The target is a DUF962 domain-containing protein from the Cyanobacteriota/Melainabacteria group, possibly a single domain of it, and the binder is a nanobody. No binding is measured here: every structure is a prediction, and every outcome is inferred from those predictions.

Target sequence: MDSIASEETQVSARDNLVQHLRYYKSKHRSRGCKITHMIGIPMIVLAWLSLPFSRKAFFQLHTGGWILQFIGHFVFEHNKPVILEVRDPKTVVSALIFVCEEWRRLLNGEDL

Starting nanobody: QVQLVESGGGLVQPGGSLRLSCAASGIDLAYYDAGWYRQAPGKQRELVARSREDGYIKYADSVKGRFTISRDNDKSTVYLQMNSLKPEDTAVYYCNILDTTLGLTGRTESWGQGTQVTVSS

Here is the predicted structure of the unmutated complex.
């Protein structure tokens, strides 16, 4: 009973994340929005990795990364960033998965 | 569990047509890239056509204009319409499903068992 219920709960949580990822992808369809996020999100990751070593690098990378993402949404996609619309922590995980997949596609010689 | 069932292969004369089908029961194709690969005897498996979940389609240069990949996500089925077949198209054709969620769907990649296409006079 408990092991079966635990497995069903894990599957349901996975499905919720996969559904959120699909929603996230639907809000990042234009090439410009994809490219700005493919650069901006790694900049934010690097910013947090830089924090113990340089506060200046953190602020420059973090600010630049967010500006790129906002440019992607307001200039290219003409929508609002997902994190401002739904305030769901699954958005962070979805963004990381999305960027990894778009980089994989680009590196394999595929169009965005 | 993903199961890939291929059909539509066979023997055909040069210039003929075949339509391959791949039924991917148990999955929602909206989360997968799908494709057709082929392997002739003594050669490496090569991409024939890819249909990504976002609508992007890629063909091998050798089949452009002759083959058409399509998908029906409601039926979880991928098709390959092969027209103007040539003897060099003779190969085993494999259906491939590739996860686009970094494994959150529970399966990274799946292959069919293959269907033989033989183009011979």
């Amino acid at each position: 009973m408990d092991s079966i219920a635990s497995e069903e709960t894990q599957v349901s949580a996975r499905d919720n994340l996969v559904q959120h990822l699909r929603y996230y992808k639907s809000k990042h369809r234009s090439r410009g929005c994809k490219i700005t996020h493919m650069i901006g999100i790694p900049m934010i990751v690097l910013a947090w990795l830089s924090l113990p070593f340089s506060r200046k690098a953190f602020f420059q990378l973090h600010t630049g990364g967010w500006i790129l993402q906002f440019i992607g949404h307001f200039v290219f996609e003409h929508n609002k960033p997902v994190i401002l619309e739904v305030r769901d922590p699954k958005t962070v995980v979805s963004a990381l998965i999305f960027v990894c997949e778009e980089w994989r596609r680009l590196l394999n010689g595929e169009d965005l | 569990q993903v199961q890939l069932v291929e059909s539509g292969g066979g023997l055909v004369q040069p210039g003929g047509s075949l339509r391959l089908s791949c039924a991917a029961s148990g999955i929602d194709l909206a989360y997968y890239d799908a494709g057709w690969y082929r392997q002739a005897p003594g050669k490496q498996r090569e991409l024939v056509a890819r249909s990504r979940e976002d609508g992007y389609i890629k063909y091998a240069d050798s089949v452009k204009g002759r083959f058409t990949i399509s998908r029906d996500n409601d039926k979880s089925t991928v098709y390959l319409q092969m027209n103007s077949l040539k003897p060099e198209d003779t190969a085993v054709y494999y259906c491939n499903i590739l996860d686009t969620t970094l494994g959150l769907t529970g399966r990274t990649e799946s292959w069919g068992q293959g269907t033989q296409v033989t183009v011979s006079s």

Numbering is sequential along each chain, without an antibody scheme. The starting design sits on a largely helical surface rich in arginine and lysine. In CDR1, Tyr31 rests on target Val18 and Arg22, while Asp33 pairs with target Arg104 and Arg105. CDR2 forms salt bridges to target Lys25, Lys34, Arg105 and Glu110. In CDR3, Thr101, Leu102 and Leu104 cover a hydrophobic patch made of target Leu17, Val18, Leu21, Ile97 and Cys100.

Each round is built on and compared with the best design so far, called the template.

## Round 1

T100V in CDR3 ranks worse. Thr100 hydrogen-bonds to target Lys25 through both backbone and side chain. Valine is similar in shape but lacks the hydroxyl, which may matter here, although the variant has no reliable pose to confirm it. The starting design remains the template.

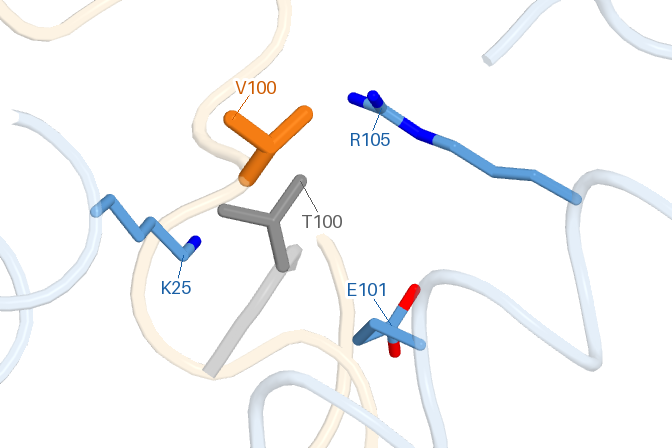
T100V with target Lys25, Glu101 and Arg105; close-ups show the old side chain in gray, the new one in orange and target residues in blue. These views use one predicted model apiece and draw its polar contacts as dashes; the description keeps to bonds found in a majority of the models.

## Round 2

R50G and K58A in CDR2, with T101D in CDR3, are computed to be strongly unfavorable. In the template, Arg50 pairs with target Glu110, Lys58 grazes target Gly109, and Thr101 lies against target Leu21. The variant cannot be placed with confidence. Losing a salt bridge or putting a charge beside a leucine could each be responsible.

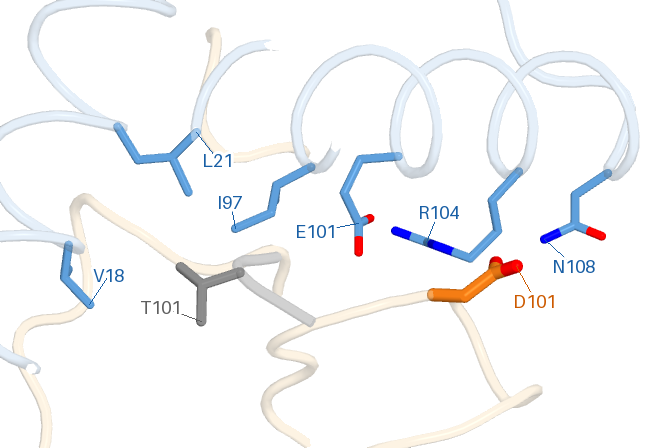
T101D laid onto the template's pose, near target Val18, Leu21, Ile97 and Glu101.

## Round 3

E53Y in CDR2 and G103S in CDR3 are together expected to help, and the variant becomes the template. Glu53 gives up salt bridges to target Lys25 and Arg105; Tyr53 instead lies against Lys25 and makes a backbone hydrogen bond to target Arg29. Where Gly103 has no steady contact, Ser103 hydrogen-bonds to target Glu101 and Arg104.

The pose also shifts. Binder Tyr32 and Asp99 engage target Arg22, and Asp54 meets target Arg29. Tyr31 leaves target Val18, and the bridges from Asp33 to target Arg105 and Arg50 to target Glu110 break. Neither swap can be credited alone.

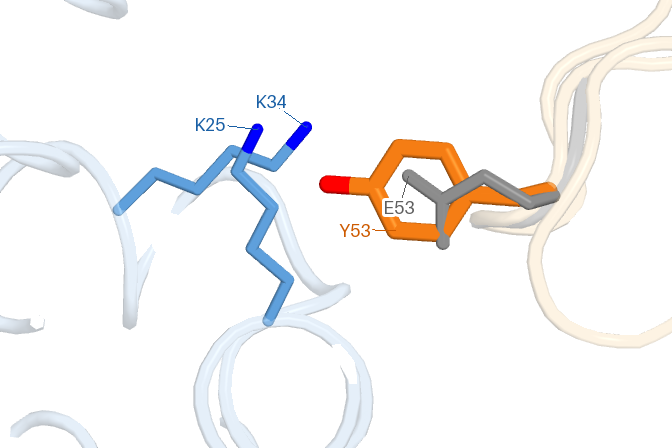
E53Y with target Lys25 and Lys34, the old binder laid onto the new pose.

## Round 4

Combining Y31F in CDR1 with R107W in CDR3 is predicted to be very harmful. Tyr31 rests on target Arg22, while Arg107 sits near the like charge of target Arg105 and pairs with target Glu110. The swaps remove a hydroxyl and trade that charge for a bulky ring. No dependable pose emerges to separate their effects.

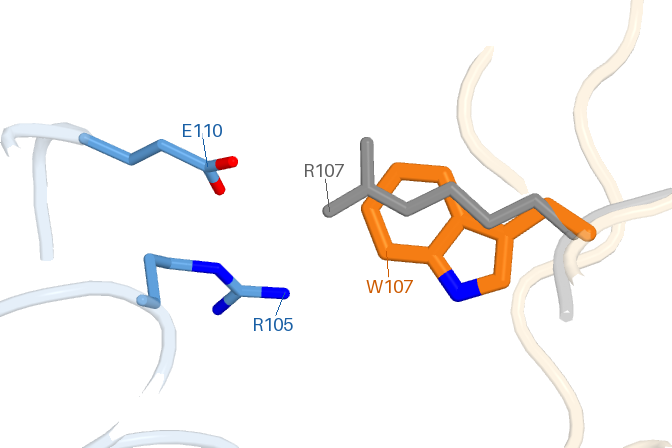
R107W laid onto the template's pose, with target Arg105 and Glu110.

## Round 5

With D54Q in CDR2, plus D99E and L104K in CDR3, the design ranks far worse. Asp54 and Asp99 form salt bridges with target Lys34 and Arg22 respectively, and Leu104 lies against target Glu101 and Arg104. The variant's placement is uncertain, but neutralizing one acid and adding a lysine plausibly suits this basic surface poorly.

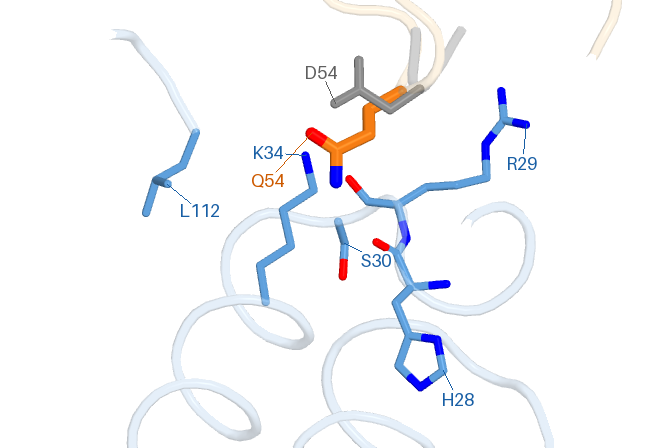
D54Q laid onto the template's pose, near target Arg29, Lys34 and Leu112.

## Round 6

A30Y in CDR1 is computed to be favorable and joins the template. Ala30 has no lasting contact, whereas Tyr30 packs against target Arg29 and hydrogen-bonds to it through backbone and side chain. Binder Tyr31 also gains target Ser26, although Tyr32 loses its bond to target Arg22. Engaging Arg29 from a previously idle position probably explains the gain.

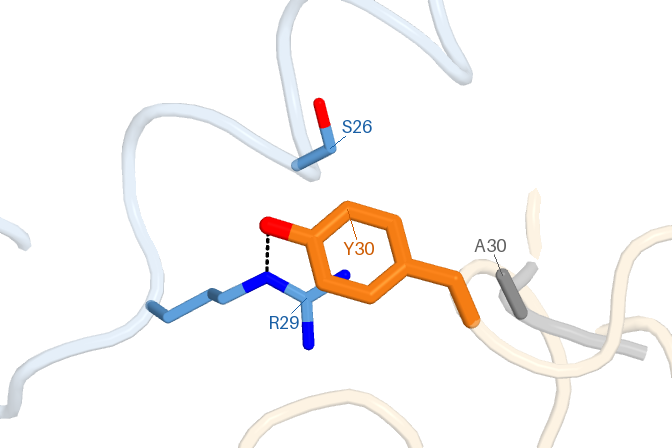
A30Y with target Ser26 and Arg29.

## Round 7

Next door, Y31W is expected to hurt badly. Tryptophan lies on target Arg22 and Ser26 just as tyrosine does, but binder Tyr30 loses its backbone bond to target Arg29, and Arg107 comes close to target Arg105 and Glu110. The larger ring may nudge CDR1 out of place, though these contacts hardly explain so large a drop.

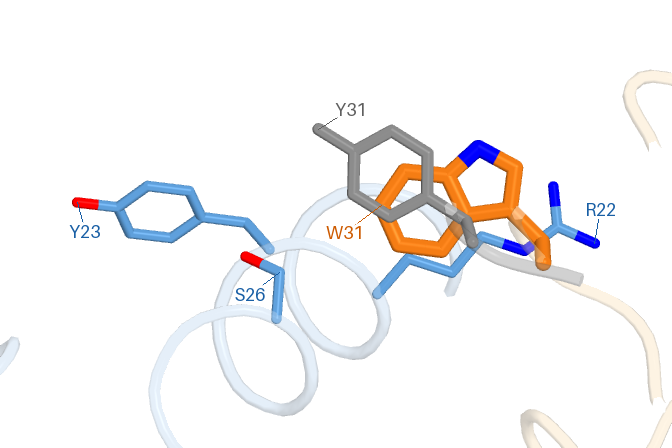
Y31W with target Arg22, Tyr23 and Ser26.

## Round 8

The pair Y53R in CDR2 and S103K in CDR3 ranks much worse. In the template, Tyr53 rests on target Lys25 and Arg29, and Ser103 hydrogen-bonds to target Glu101. Both replacements bring long, positive side chains to an already basic face. Repulsion is a reasonable guess, but there is no trustworthy pose to check it against.

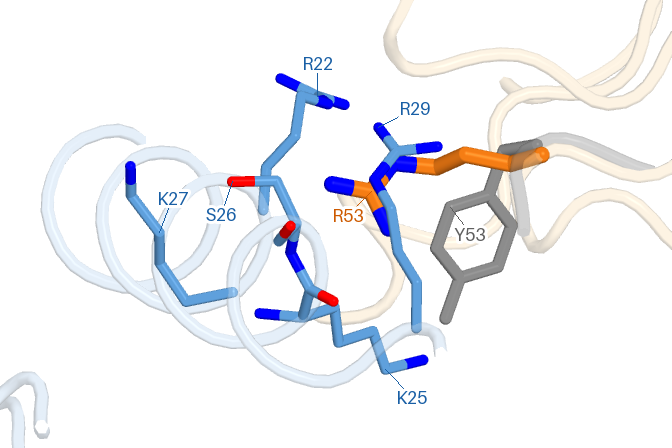
Y53R laid onto the template's pose, near target Arg22, Lys25 and Arg29.

## Round 9

D54Q on its own is predicted to be highly harmful. Asp54 lies against target Arg29 and forms a salt bridge with target Lys34. Glutamine is longer and neutral, so it cannot make that ion pair, and the model no longer settles on a pose. This swap alone may have been enough to cause the drop in round 5.

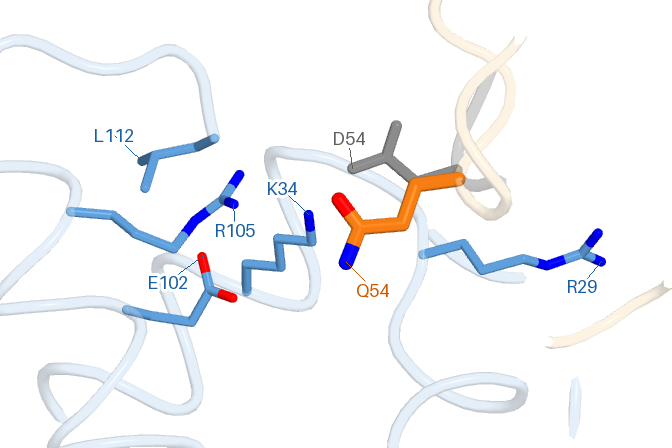
D54Q with target Arg29, Lys34, Glu102, Arg105 and Leu112.

## Round 10

R107D in CDR3 ranks better and is carried forward. Neither residue touches the target steadily, and binder Ser103 even loses its side-chain bond to target Glu101, so direct contacts do not explain the result. Reversing the charge may improve long-range attraction to the basic surface.

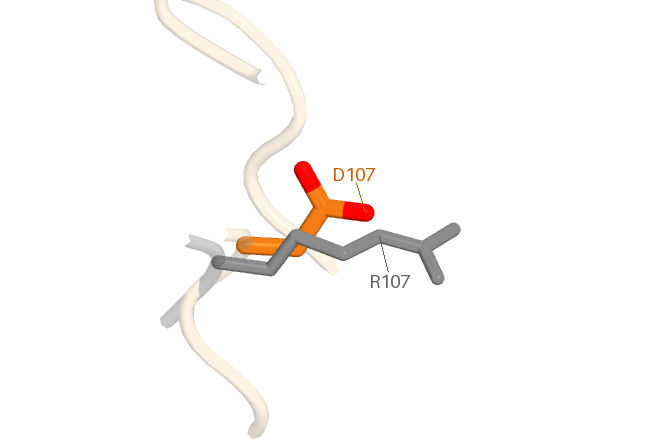
R107D, with no target residue close enough to be drawn.

## Round 11

Y31F in CDR1, together with T100V and S103R in CDR3, is computed to be unfavorable. Phe31 keeps target Arg22 but loses Ser26. Val100 retains the backbone bond to target Lys25. Arg103 still holds target Glu101, but brings its charge near target Lys25 and Arg105. Elsewhere, binder Tyr53 comes off target Arg29, while Tyr32 and Thr101 gain target Arg22 and Val18 respectively. Repulsion may contribute, but no swap is isolated.

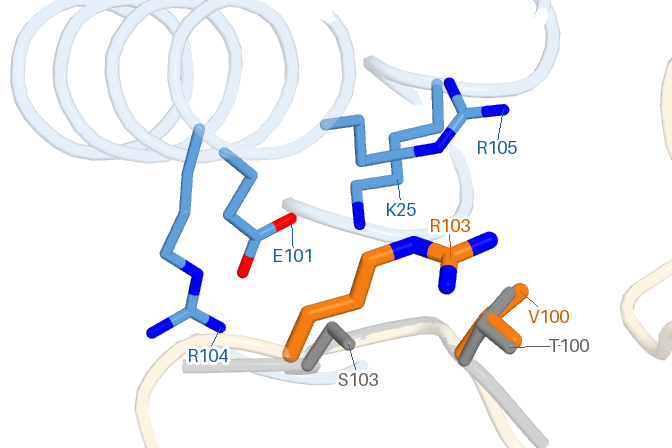
S103R and T100V with target Lys25, Glu101, Arg104 and Arg105.

## Round 12

L104W in CDR3 is expected to hurt. Leu104 packs against target Glu101 and bonds to it through the backbone, whereas Trp104 only brushes it. The broad, rigid ring seems unable to sit as close to the helix as leucine does.

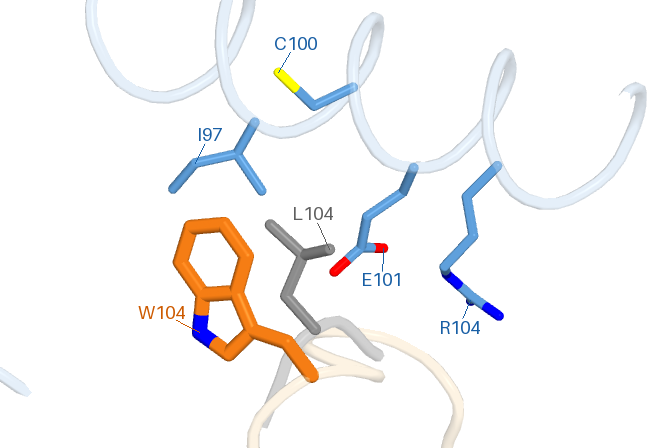
L104W with target Ile97, Cys100, Glu101 and Arg104.

## Round 13

Y30A, Y53E and S103G restore a starting residue in each CDR, and the result ranks far worse. Ala30 loses its hold on target Arg29, Glu53 only skims target Lys25 and Arg29, and Gly103 scarcely reaches target Glu101. Binder Tyr31 and Asp54 also slip off target Ser26 and Arg29 respectively. CDR2 gains salt bridges to target Arg105 and Glu110, which apparently cannot compensate. The result agrees with rounds 3 and 6.

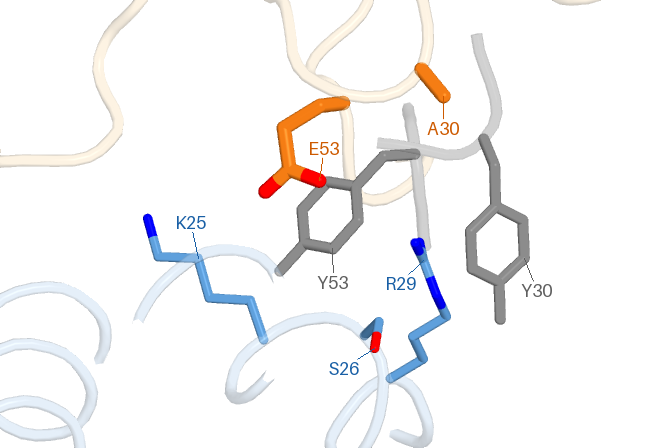
Y53E and Y30A with target Lys25, Ser26 and Arg29.

## Round 14

Two CDR3 swaps, D99S and T101R, are computed to be very unfavorable. Asp99 pairs with target Arg22, while Thr101 packs on target Leu21 and Arg22 and hydrogen-bonds to Arg22 and Lys25. The variant has no reliable pose. Removing an acid and adding a base beside the same arginine probably turns attraction into repulsion.

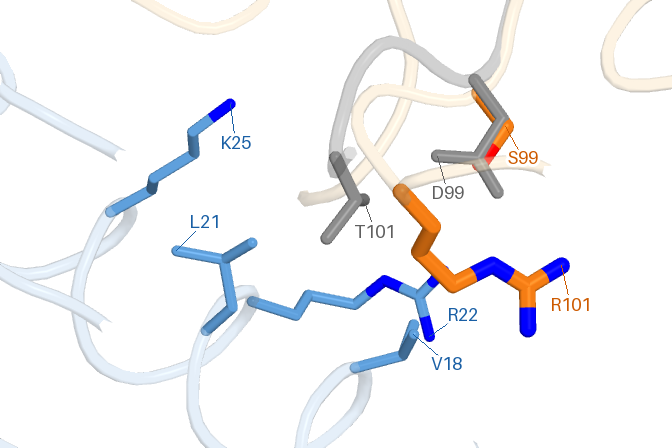
T101R and D99S laid onto the template's pose, with target Val18, Leu21, Arg22 and Lys25.

## Round 15

Y30D in CDR1, Y56R in CDR2 and L102F in CDR3 are jointly predicted to be helpful, giving a new template. Asp30 keeps the backbone bond to target Arg29 and trades tyrosine's packing for a salt bridge. Tyr56 contacts target Asp111; Arg56 instead bonds to the backbone of target Arg29 and Leu112 and packs on target Arg31 and Leu112, despite the nearby charges of Arg31 and Lys34.

Phe102 covers target Leu21 and Ile97 as leucine does, perhaps more fully. Binder Ser103 and Thr105 gain hydrogen bonds to target Arg104 and Arg14 respectively. The benefit cannot be assigned to any one swap.

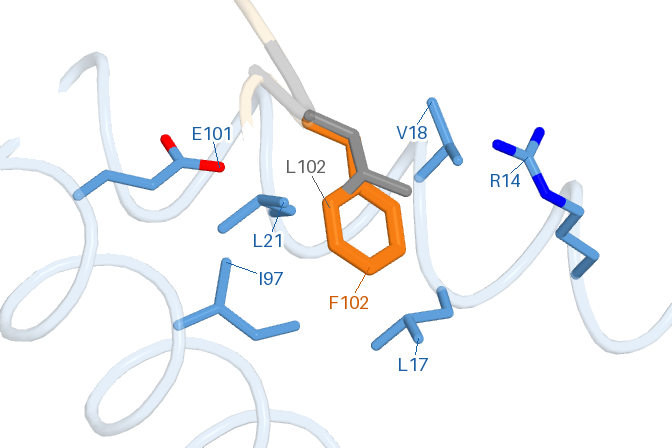
L102F with target Arg14, Leu17, Val18, Leu21, Ile97 and Glu101.

## Round 16

S103Q in CDR3 ranks much worse. Ser103 packs on target Glu101, makes backbone bonds to Glu101 and target Arg104, and reaches Arg104 with its hydroxyl. Gln103 retains only a side-chain bond to Arg104. Binder Thr100 gains a bond to target Lys25, but Thr101 loses its own, and Thr105 releases target Arg14. The longer side chain probably pushes the loop off the helix.

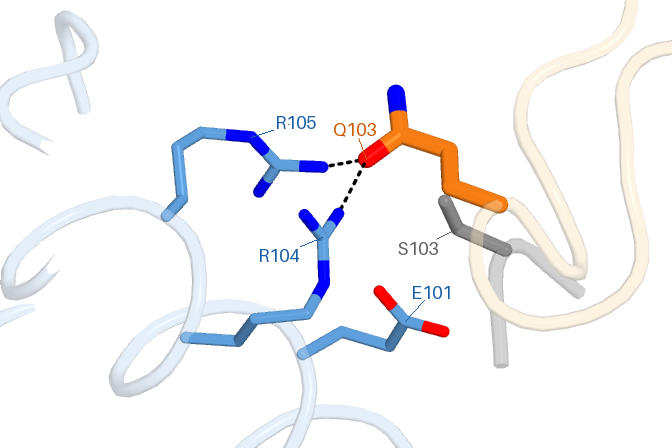
S103Q with target Glu101, Arg104 and Arg105.

## What the target favors

The best design comes from round 15 and carries A30D, E53Y, Y56R, L102F, G103S and R107D. It ranks far better than the start, and its interface is predicted with confidence.

Final nanobody: QVQLVESGGGLVQPGGSLRLSCAASGIDLDYYDAGWYRQAPGKQRELVARSRYDGRIKYADSVKGRFTISRDNDKSTVYLQMNSLKPEDTAVYYCNILDTTFSLTGDTESWGQGTQVTVSS

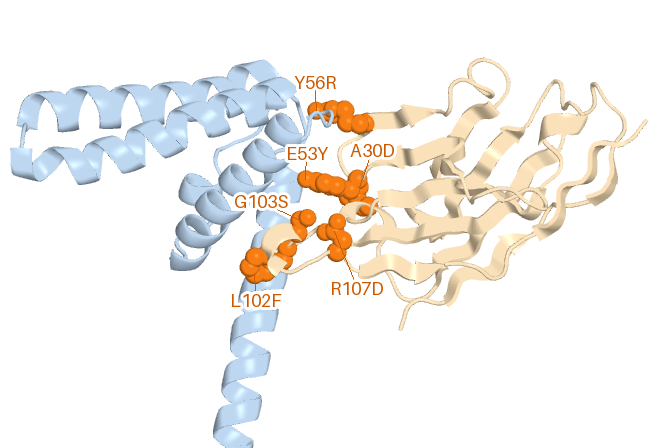
The final complex, with the target in pale blue, the binder in pale orange and side chains that differ from the start as orange spheres.

The predictions favor a binder that gathers around target Arg29, using binder Asp30 or Tyr30 along with Tyr53 and Asp54. Acids suit specific basic partners: Asp54 for target Lys34 has the clearest support, while Asp99 for target Arg22 is tested only in combinations. Aspartate is also preferred to arginine at binder position 107, without steady contact.

In CDR3, the predictions favor threonines at 100 and 101 near target Lys25 and Arg22, and a hydrophobic residue at 102 over target Leu21 and Ile97. A small serine at 103 and leucine at 104 let the backbone bond to target Glu101. In CDR1, tyrosine at 31 suits target Arg22 and Ser26.

The changes to avoid are tryptophan at binder positions 31 or 104, long side chains at 103, and loss of the acid at 54. Variants with added positive charge at 53, 101, 103 or 104 all rank worse, though always alongside other swaps. Arg56 suggests that a new positive charge can be accommodated where it finds target backbone to bond with.